# Building a β-sheet binder against the bactofilin CcmA, one mutation at a time

The target is CcmA, a cytoskeletal protein of the bactofilin family, whose members assemble into filaments in bacteria. The sequence used here may be one domain of it.

Target sequence: MKPAEGSTVIGKSVVVRGDISGQEDLYLDCDIEGTITLSENRLTIGPDARIVADVTVRDLVVFGKLTGNVHASGRVDLRQSATLTGDIVAGRLSIEESAMLKGRVELKSGLGQSASQTASSPAAETPETLVLQPKA

The binder is a 67-residue minibinder, and this is where it starts.

Starting design: GPPPPQTTEVYQDDDGRYVVENTRGDQTAPLYLDRPDFDAEQDANGTVYVTYEEDGNEVEIEITLPQ

Computed backbone of the complex, before any changes:
């Protein structure tokens, strides 16, 4: 069985308890309890995965089940079969029709780039400071 | 074939407004929020509920496309 190039794959026969960290994209299709940290990379949670974890990533794509808190500097994408329960801090969230979501969402505008350590932002995108409408 | 799938996008637009945007095919139904944080739930019917506390009161907003 071969994953997409550049991704590490952990199949569904594996159970992980503990902390997973790395600097490459990761595809998980297994049961995990703990923490997952891929600050500069994308995590994909496969359709057979049941993840109970705090997740820190650049991007998250969910097909399976995730319970826990998510901090994504980029995009969180809940695909058709996804279930996510917990708090999400993300730059952008996308939810497909059949996905289930329950939790707190916080949008983190103006993307903090310090977590990824990628320094280049060519002239195509030069956002200034985050401008918030709400005054409480 | 079946109708286009519904997608909900949550983001901050270029004017700094927080948007919950429900889309199906060419139809789009945005909800604008004045805060960056809220509770969200999508049920099995694809209905998105946004809930937050304002002045000690709970506010709940239901987001669906008209068809």
């Amino acid at each position: 069985m071969k994953p997409a190039e550049g991704s590490t794959v952990i199949g569904k026969s594996v159970v992980v308890r503990g902390d997973i960290s790395g600097q490459e994209d990761l595809y998980l299709d297994c049961d995990i309890e703990g923490t997952i940290t891929l600050s500069e990379n994308r995590l994909t949670i496969g359709p057979d995965a049941r993840i109970v974890a705090d997740v820190t990533v650049r991007d998250l794509v969910v097909f399976g089940k995730l319970t826990g808190n998510v901090h994504a500097s980029g995009r969180v994408d809940l695909r058709q079969s996804a279930t996510l329960t917990g708090d999400i801090v993300a730059g952008r969230l996308s939810i497909e029709e059949s996905a289930m979501l329950k939790g707190r969402v916080e949008l983190k505008s103006g993307l903090g780039q310090s977590a990824s350590q990628t320094a280049s932002s060519p002239a195509a995108e030069t956002p200034e400071t985050l401008v918030l409408q709400p005054k409480a | 074939g079946p109708p286009p799938p519904q997608t909900t996008e949550v983001y901050q637009d270029d004017d700094g407004r927080y948007v919950v945007e429900n889309t199906r095919g060419d139809q789009t139904a945005p909800l604008y929020l004045d805060r960056p944080d809220f509770d969200a739930e999508q049920d099995a019917n694809g209905t998105v509920y946004v809930t937050y506390e304002e002045d000690g009161n709970e506010v709940e907003i239901e987001i669906t496309l008209p068809q």

Every structure here is a computed model, and each shift in binding is likewise a prediction that no experiment has checked.

The starting design lies against the target largely through strand pairing. In the binder's first strand, Thr8 and Val10 share backbone hydrogen bonds with the target's Ile95 and Leu93. In its fourth strand, Phe38, Ala40 and Gln42 do the same with Val105, Gly103 and Leu101. Gln6 and Pro36, both in loops, add backbone pairing to Glu97 and Leu107.

Side chains fill in around that framework. The binder's Glu9 forms salt bridges with the target's Arg75 and Arg92, Asp37 and Asp39 with Arg104, Glu41 with Lys102, and Arg24 with Glu97. Val10, Tyr18 and Phe38 cover greasy target residues, namely Leu93, Val105 and Leu107. One awkward spot is the binder's Arg35, which sits near the target's Arg104 with the same charge.

In what follows, the parent sequence is the best design so far, and each trial is compared with it.

## Trial 1: E9P

Glu9 is in the binder's first strand. In the parent sequence it bridges to the target's Arg75 and Arg92, and it also hydrogen-bonds to Ser94 and rests against it. The mutation puts proline there.

Predicted affinity is lower, so Glu9 stays. The model finds no dependable placement for the variant, which leaves no new contacts to read. The likely reason is charge: proline has none to offer two arginines.

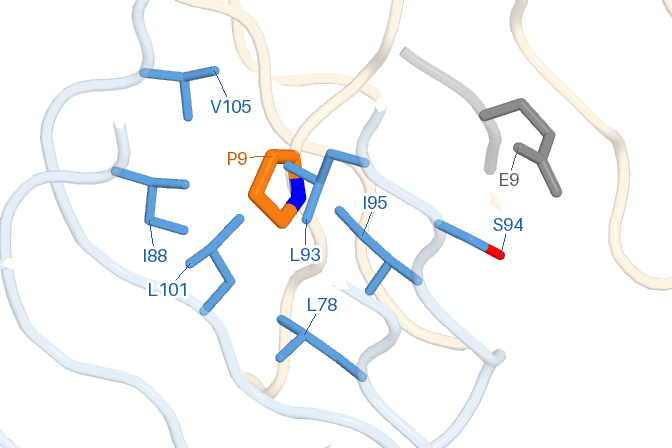
E9P, with the variant laid onto the earlier design's pose: old side chain gray, new one orange, and target residues including Leu93, Ser94 and Ile95 in blue. Throughout, dashed lines are the polar contacts of just the one model drawn; the text counts only contacts that most of the models share.

## Trial 2: Q12R

Gln12 is near the end of the same strand, where it touches the target's Ser109 and hydrogen-bonds to it. Arginine is longer and positively charged.

The modelled interface deteriorates, and glutamine is kept. Again the variant has no pose worth trusting, so its contacts can't be listed. Arginine may simply be too large or too charged for a spot where a neutral polar side chain was meeting a small serine.

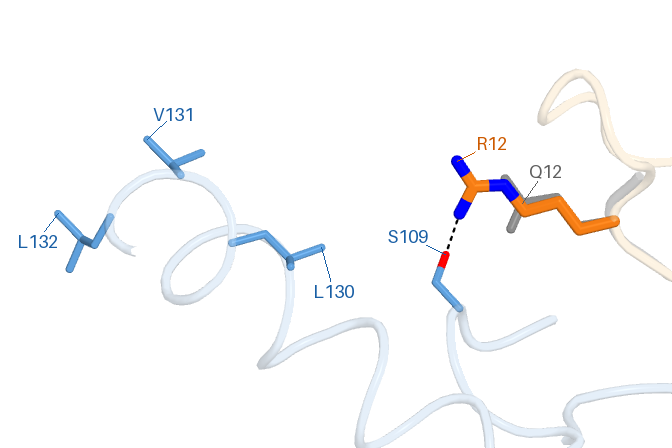
Q12R, shown with the target's Ser109, Leu130, Val131 and Leu132.

## Trial 3: P5N

Pro5 belongs to the loop leading into the first strand, and it makes only marginal contact with the target's Glu97. Asparagine replaces a rigid, nonpolar residue with a polar one.

Against the parent sequence, predicted affinity is lower, and Pro5 remains. The variant's placement is too uncertain to describe. With so little contact to lose, the interface itself doesn't explain the drop.

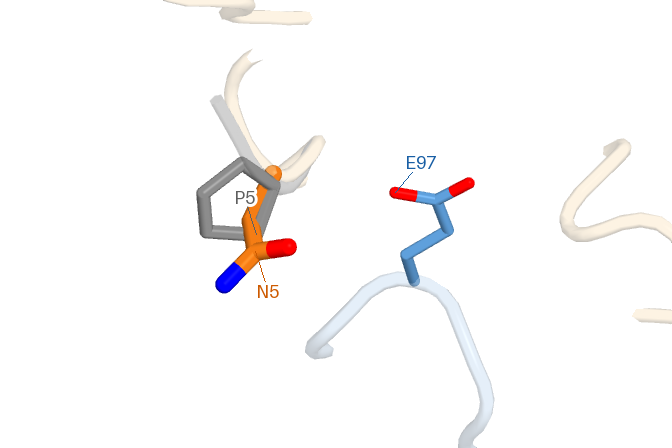
P5N beside the target's Glu97, with the variant laid onto the earlier design's pose.

## Trial 4: N22Q with D37Y

Two mutations come together here. Asn22, in the second strand, has no steady contact with the target. Asp37, at the start of the fourth strand, lies against the target's Arg104 and Glu106 and forms a salt bridge with Arg104. The first change lengthens a polar side chain; the second swaps a negative charge for an aromatic ring.

The modelled interface improves, and both mutations are carried forward. Gln22 still has no steady contact. Tyr37 loses the salt bridge but keeps touching Arg104 and Glu106, while the binder's Gln42 now also rests against Ile95. A tyrosine ring can plausibly cover the long arginine side chain, but the pair was tested as a unit, so neither mutation can claim the gain.

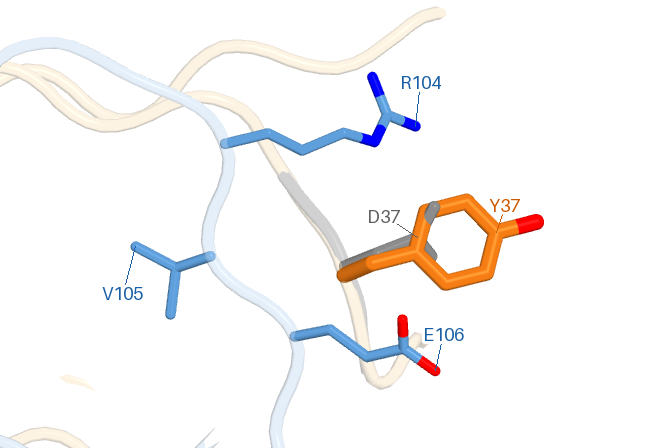
D37Y near the target's Arg104, Val105 and Glu106, with the old binder laid onto the new pose.

## Trial 5: T8L

Thr8 is in the first strand, joined to the target's Ile95 by backbone hydrogen bonding. Leucine trades a small polar side chain for a larger, greasy one.

Predicted affinity is much lower, and Thr8 stays. No reliable pose emerges for the variant. Since leucine still has a backbone, the trouble probably comes from its side chain, with size and lost polarity both possible culprits.

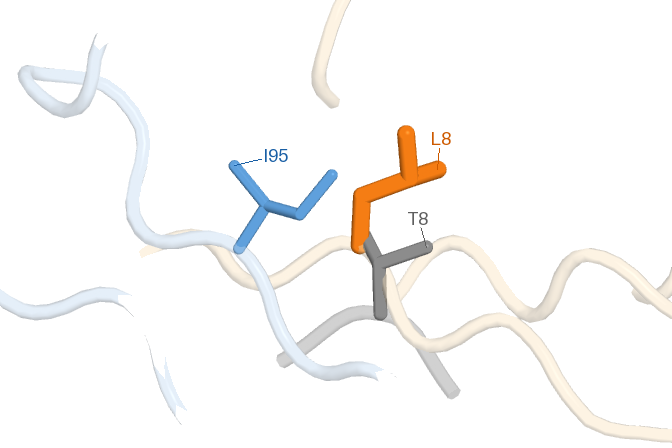
T8L, shown with the target's Ile95.

## Trial 6: Y11A with G16S

Tyr11, in the first strand, lies against the target's Arg92. Gly16, in the second strand, has no steady contact. The paired mutations cut the tyrosine down to alanine and give the glycine a small polar side chain.

This one goes badly: the modelled interface deteriorates sharply, and neither mutation is kept. The model can't place the variant with any certainty. Losing a large aromatic surface beside Arg92 is a reasonable suspect, although G16S was never tried separately and may share the blame.

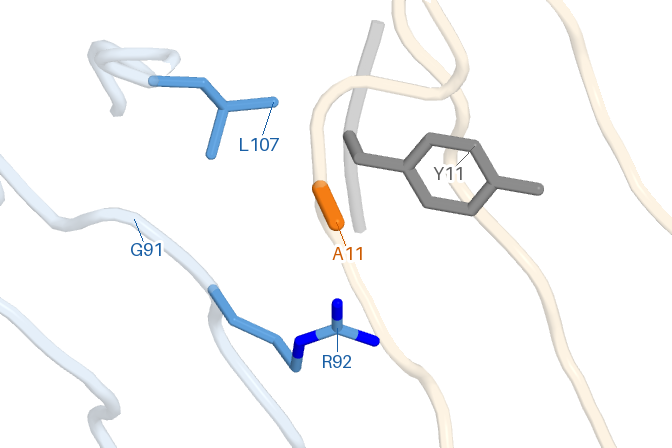
Y11A near the target's Gly91, Arg92 and Leu107.

## Trial 7: G16Y with A40N

Gly16 changes again, this time to tyrosine, alongside a mutation at Ala40. That alanine is in the fourth strand and pairs backbone to backbone with the target's Gly103. Asparagine is somewhat larger and polar.

Predicted affinity is lower, so the parent sequence keeps both original residues. Tyr16 reaches only the fringe of the target, at Thr118. Asn40 holds the backbone pairing with Gly103 and gains contact with Leu101. One possible cost is a polar group set against greasy leucine, but the two mutations can't be separated.

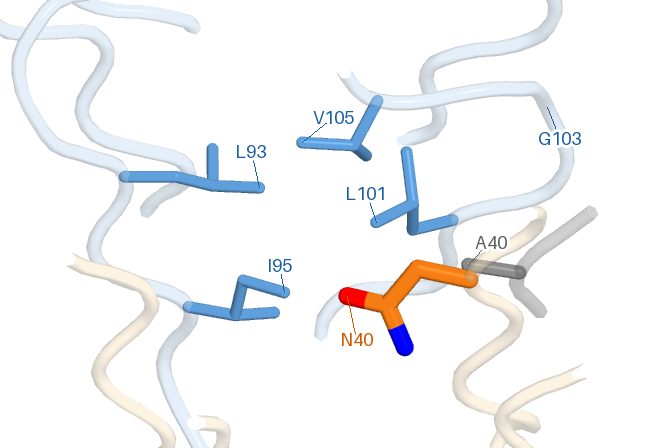
A40N among target residues including Leu101, Gly103 and Val105.

## Trial 8: A40E

Ala40 is changed alone this time, from the same starting contact, its backbone pairing with Gly103. Glutamate is bigger than asparagine and carries a full negative charge.

The result is a large drop in predicted affinity, and alanine stays. There is no trustworthy pose to compare. The likeliest problem is a bulky, charged side chain in a place where the target offers Leu101 and Val105 nearby.

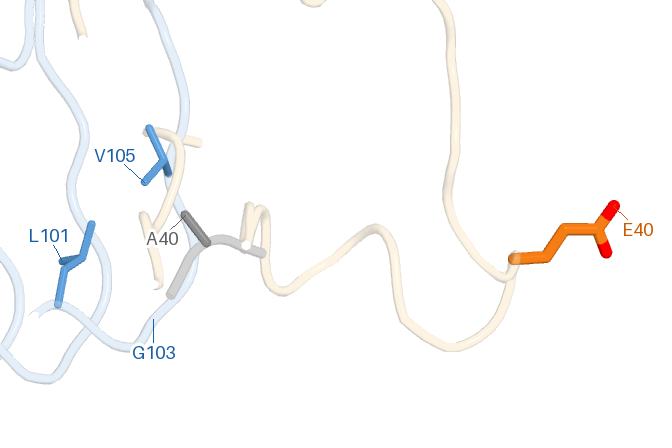
A40E near the target's Leu101, Gly103 and Val105, with the variant laid onto the earlier design's pose.

## Trial 9: I63L

Ile63 is in the binder's sixth strand and has no steady contact with the target. Leucine is the same size and just as greasy, but branches differently.

Here the modelled interface improves, and Leu63 joins the parent sequence. The new residue doesn't touch the target steadily either. Instead the whole pose shifts, and Gln42 moves its contact from Ile95 to Glu97. The effect may come through the binder's own packing, though the contacts don't prove it.

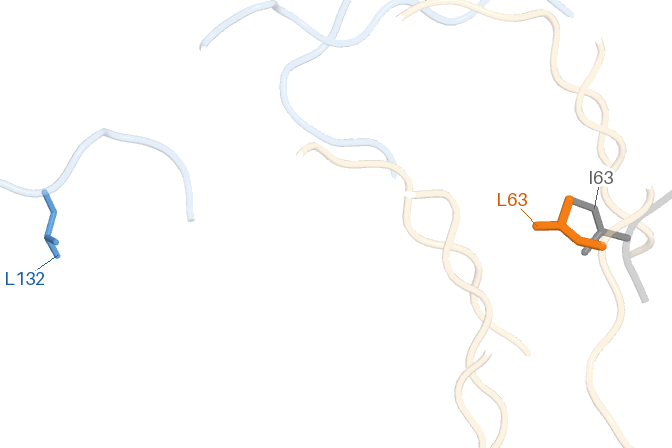
I63L, with the target's Leu132 as the residue drawn nearby.

## Trial 10: F38I

Phe38, in the fourth strand, pairs through its backbone with the target's Val105 and covers that residue with its ring. Isoleucine is also greasy, but smaller and not aromatic.

Predicted affinity falls a long way, and Phe38 is retained. The variant's position is too poorly defined to give contacts. Hydrophobic character alone seems not to be enough here; the ring's extra surface probably matters.

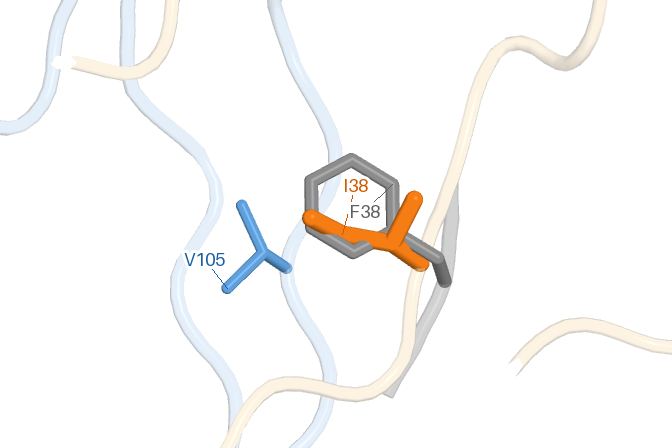
F38I against the target's Val105, with the variant laid onto the earlier design's pose.

## Trial 11: Y37D

This mutation takes position 37 back to the aspartate of the starting design, leaving the other accepted changes in place. Tyr37 has been lying against the target's Arg104 and Glu106.

Predicted affinity is essentially unchanged, so the parent sequence keeps Tyr37. Asp37 touches the same two residues and recovers its salt bridge with Arg104, while the binder's Arg35 again sits close to that arginine with matching charge. Contact through a ring and attraction through a charge may be roughly interchangeable here. The result also cautions against crediting D37Y for the earlier gain.

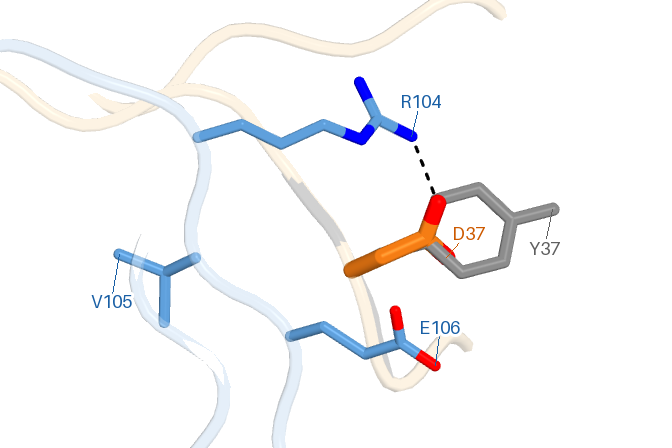
Y37D beside the target's Arg104, Val105 and Glu106.

## Trial 12: T8I

Thr8 still has its backbone pairing with Ile95. Isoleucine is greasy like leucine, but it branches close to the backbone, as threonine does.

The modelled interface is much worse, and threonine stays once more. No dependable pose is available. Because a side chain branched like threonine's fares no better than leucine, the shared features of the two replacements, greasiness and added size, look like the likelier problem.

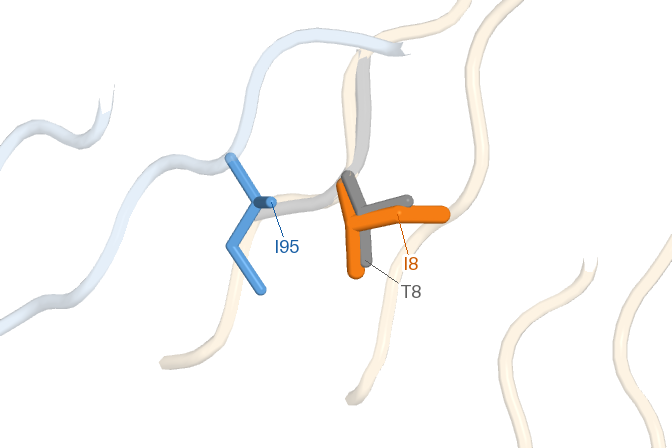
T8I near the target's Ile95, with the variant laid onto the earlier design's pose.

## Trial 13: Q42R

Gln42 is in the fourth strand and does several jobs. Its side chain hydrogen-bonds to the backbone of the target's Glu96, Glu97 and Ala99, it rests against Glu97, and its own backbone pairs with Leu101. Arginine brings a positive charge towards two glutamates.

On paper that sounds attractive, yet predicted affinity is much lower, and Gln42 is kept. Arg42 still pairs with Leu101 and reaches the backbone of Glu96 and Ala99, but it loses the link to Glu97 and lies against Ile95 instead. The binder's Thr7 and Thr8 also pick up contacts, with Glu96 and Ile95. The lost hydrogen bond may contribute, but it hardly accounts for so large a drop.

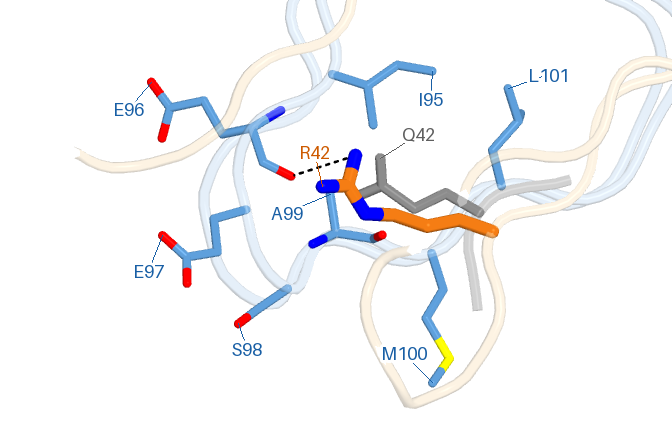
Q42R among target residues including Glu96, Glu97, Ala99 and Leu101, with the old binder laid onto the new pose.

## Trial 14: Y18H

Tyr18, in the second strand, rests against the target's Leu107. Histidine keeps an aromatic ring, but a smaller and more polar one.

Predicted affinity is lower than for the parent sequence, and Tyr18 stays. His18 still touches Leu107, so the contact survives in name. It is probably a poorer match, since leucine favours a larger, greasier surface.

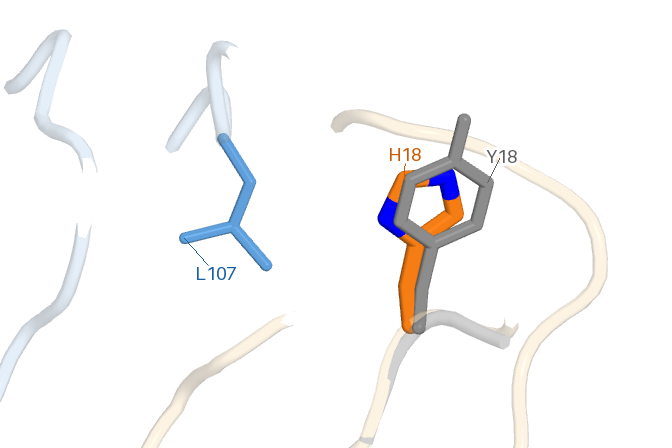
Y18H against the target's Leu107.

## Trial 15: V48L

Val48 is in the binder's fifth strand, with no steady contact with the target. Leucine adds a little greasy bulk.

Predicted affinity is much higher, and Leu48 is carried forward. It makes no steady contact of its own, but the pose shifts around it. Ala40 now rests against Leu101, and the binder's Gly46 gains backbone pairing with Glu97, while Gln42 no longer packs against Glu97. Better support from within the binder is a fair guess at the cause.

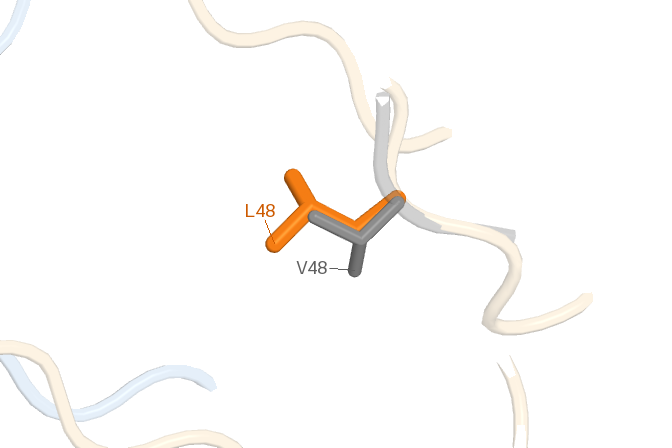
V48L, with no target residue close enough to be drawn.

## Trial 16: V10M

Val10 is in the middle of the first strand. It pairs through its backbone with the target's Leu93 and covers both Leu93 and Leu107. Methionine is longer and more flexible, but still nonpolar.

The modelled interface deteriorates, so valine remains. Met10 keeps every contact Val10 had, yet the pose shifts. Gln12 now touches Ser109, Phe38 reaches Leu107 and Asp39 bridges to Arg104, while Ala40 loses Leu101 and Glu41 loses its salt bridge with Lys102. Methionine's extra length may be what disturbs the fit.

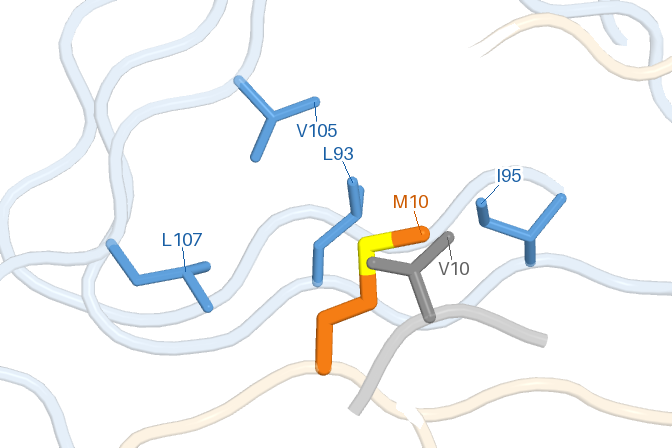
V10M among the target's Leu93, Ile95, Val105 and Leu107.

## Trial 17: Q6F

Gln6, in the loop before the first strand, is held to the target's Glu97 by backbone hydrogen bonds and also rests against it. Phenylalanine replaces a polar side chain with a large greasy ring.

Predicted affinity is much lower, and Gln6 stays. Phe6 retains all the listed contacts with Glu97. The losses are elsewhere: Glu41 no longer bridges to Lys102, and Gly46 no longer pairs with Glu97. A greasy ring is a poor chemical partner for a charged glutamate, which may be part of the story.

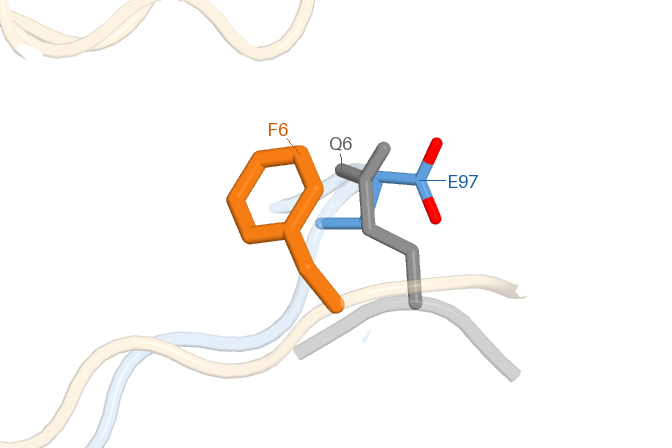
Q6F beside the target's Glu97.

## Trial 18: F38V

Phe38 still pairs with Val105 and covers it with its ring. Valine is smaller again than isoleucine.

The modelled interface is much worse, and Phe38 holds its place. Val38 keeps the backbone pairing but no longer covers Val105. Asp39 gains a salt bridge with Arg104, and Ala40 loses its contact with Leu101. As with isoleucine, the missing aromatic bulk is the likely cause.

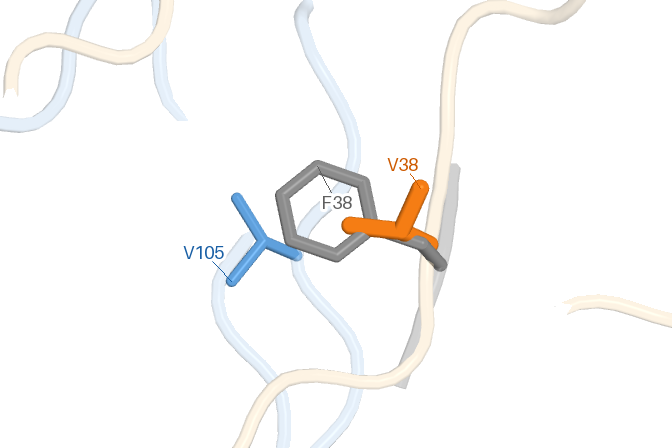
F38V near the target's Val105, with the old binder laid onto the new pose.

## The best design

The best design is the parent sequence left standing after V48L. It differs from the start by N22Q, D37Y, V48L and I63L, and its predicted affinity is much higher than the starting design's.

Final design: GPPPPQTTEVYQDDDGRYVVEQTRGDQTAPLYLDRPYFDAEQDANGTLYVTYEEDGNEVEIELTLPQ

Its modelled pose is well defined. The strand pairing is intact, with Gly46 now adding a backbone link to Glu97. Gln12 hydrogen-bonds to the backbone of the target's Gly110, and Ala44 rests against Met100.

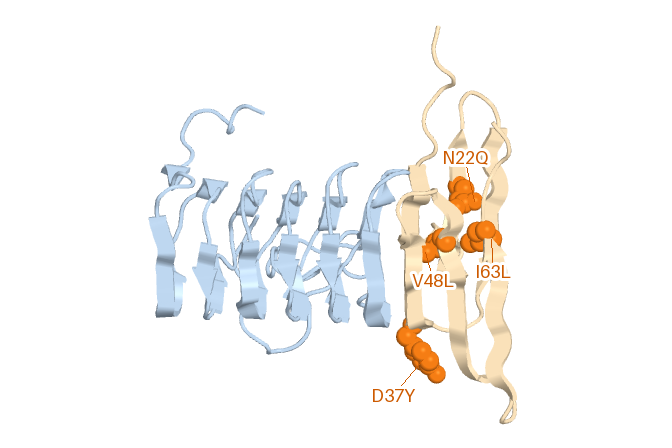
The whole final complex, target pale blue and binder pale orange, with the side chains that differ from the start as orange spheres.

## What this target wants from a binder

The predictions favor a binder that lays two strands along the target's edges, around Leu93 to Ile95 and Leu101 to Val105, and then keeps its side chains modest. Position 38 carries a lot: it wants phenylalanine over Val105, and smaller greasy residues fall well short. Position 10 suits valine better than methionine, and position 18 prefers tyrosine to histidine over Leu107.

Position 8 wants threonine, with both larger greasy replacements predicted to be much worse. Position 40 is best left as alanine; glutamate is clearly disfavored, while the evidence against asparagine is clouded by its partner mutation. Position 9 needs a negative charge facing Arg75 and Arg92, at least when the alternative is proline. Tyrosine at position 11 looks worth keeping beside Arg92, though it was tested only in a pair.

Neutral glutamine is favored at positions 6, 12 and 42. Arginine is a poor choice at 12 and 42, even with glutamates close to 42, so matching charges by eye is not a safe guide. Position 37 is more forgiving, since aspartate and tyrosine come out about equal.

Finally, don't stop at the contact surface. V48L and I63L never touch the target steadily, yet each is predicted to help when tested alone. Small greasy swaps away from the interface deserve a try, while greasy or charged bulk forced into the paired strands is what the predictions most often penalize.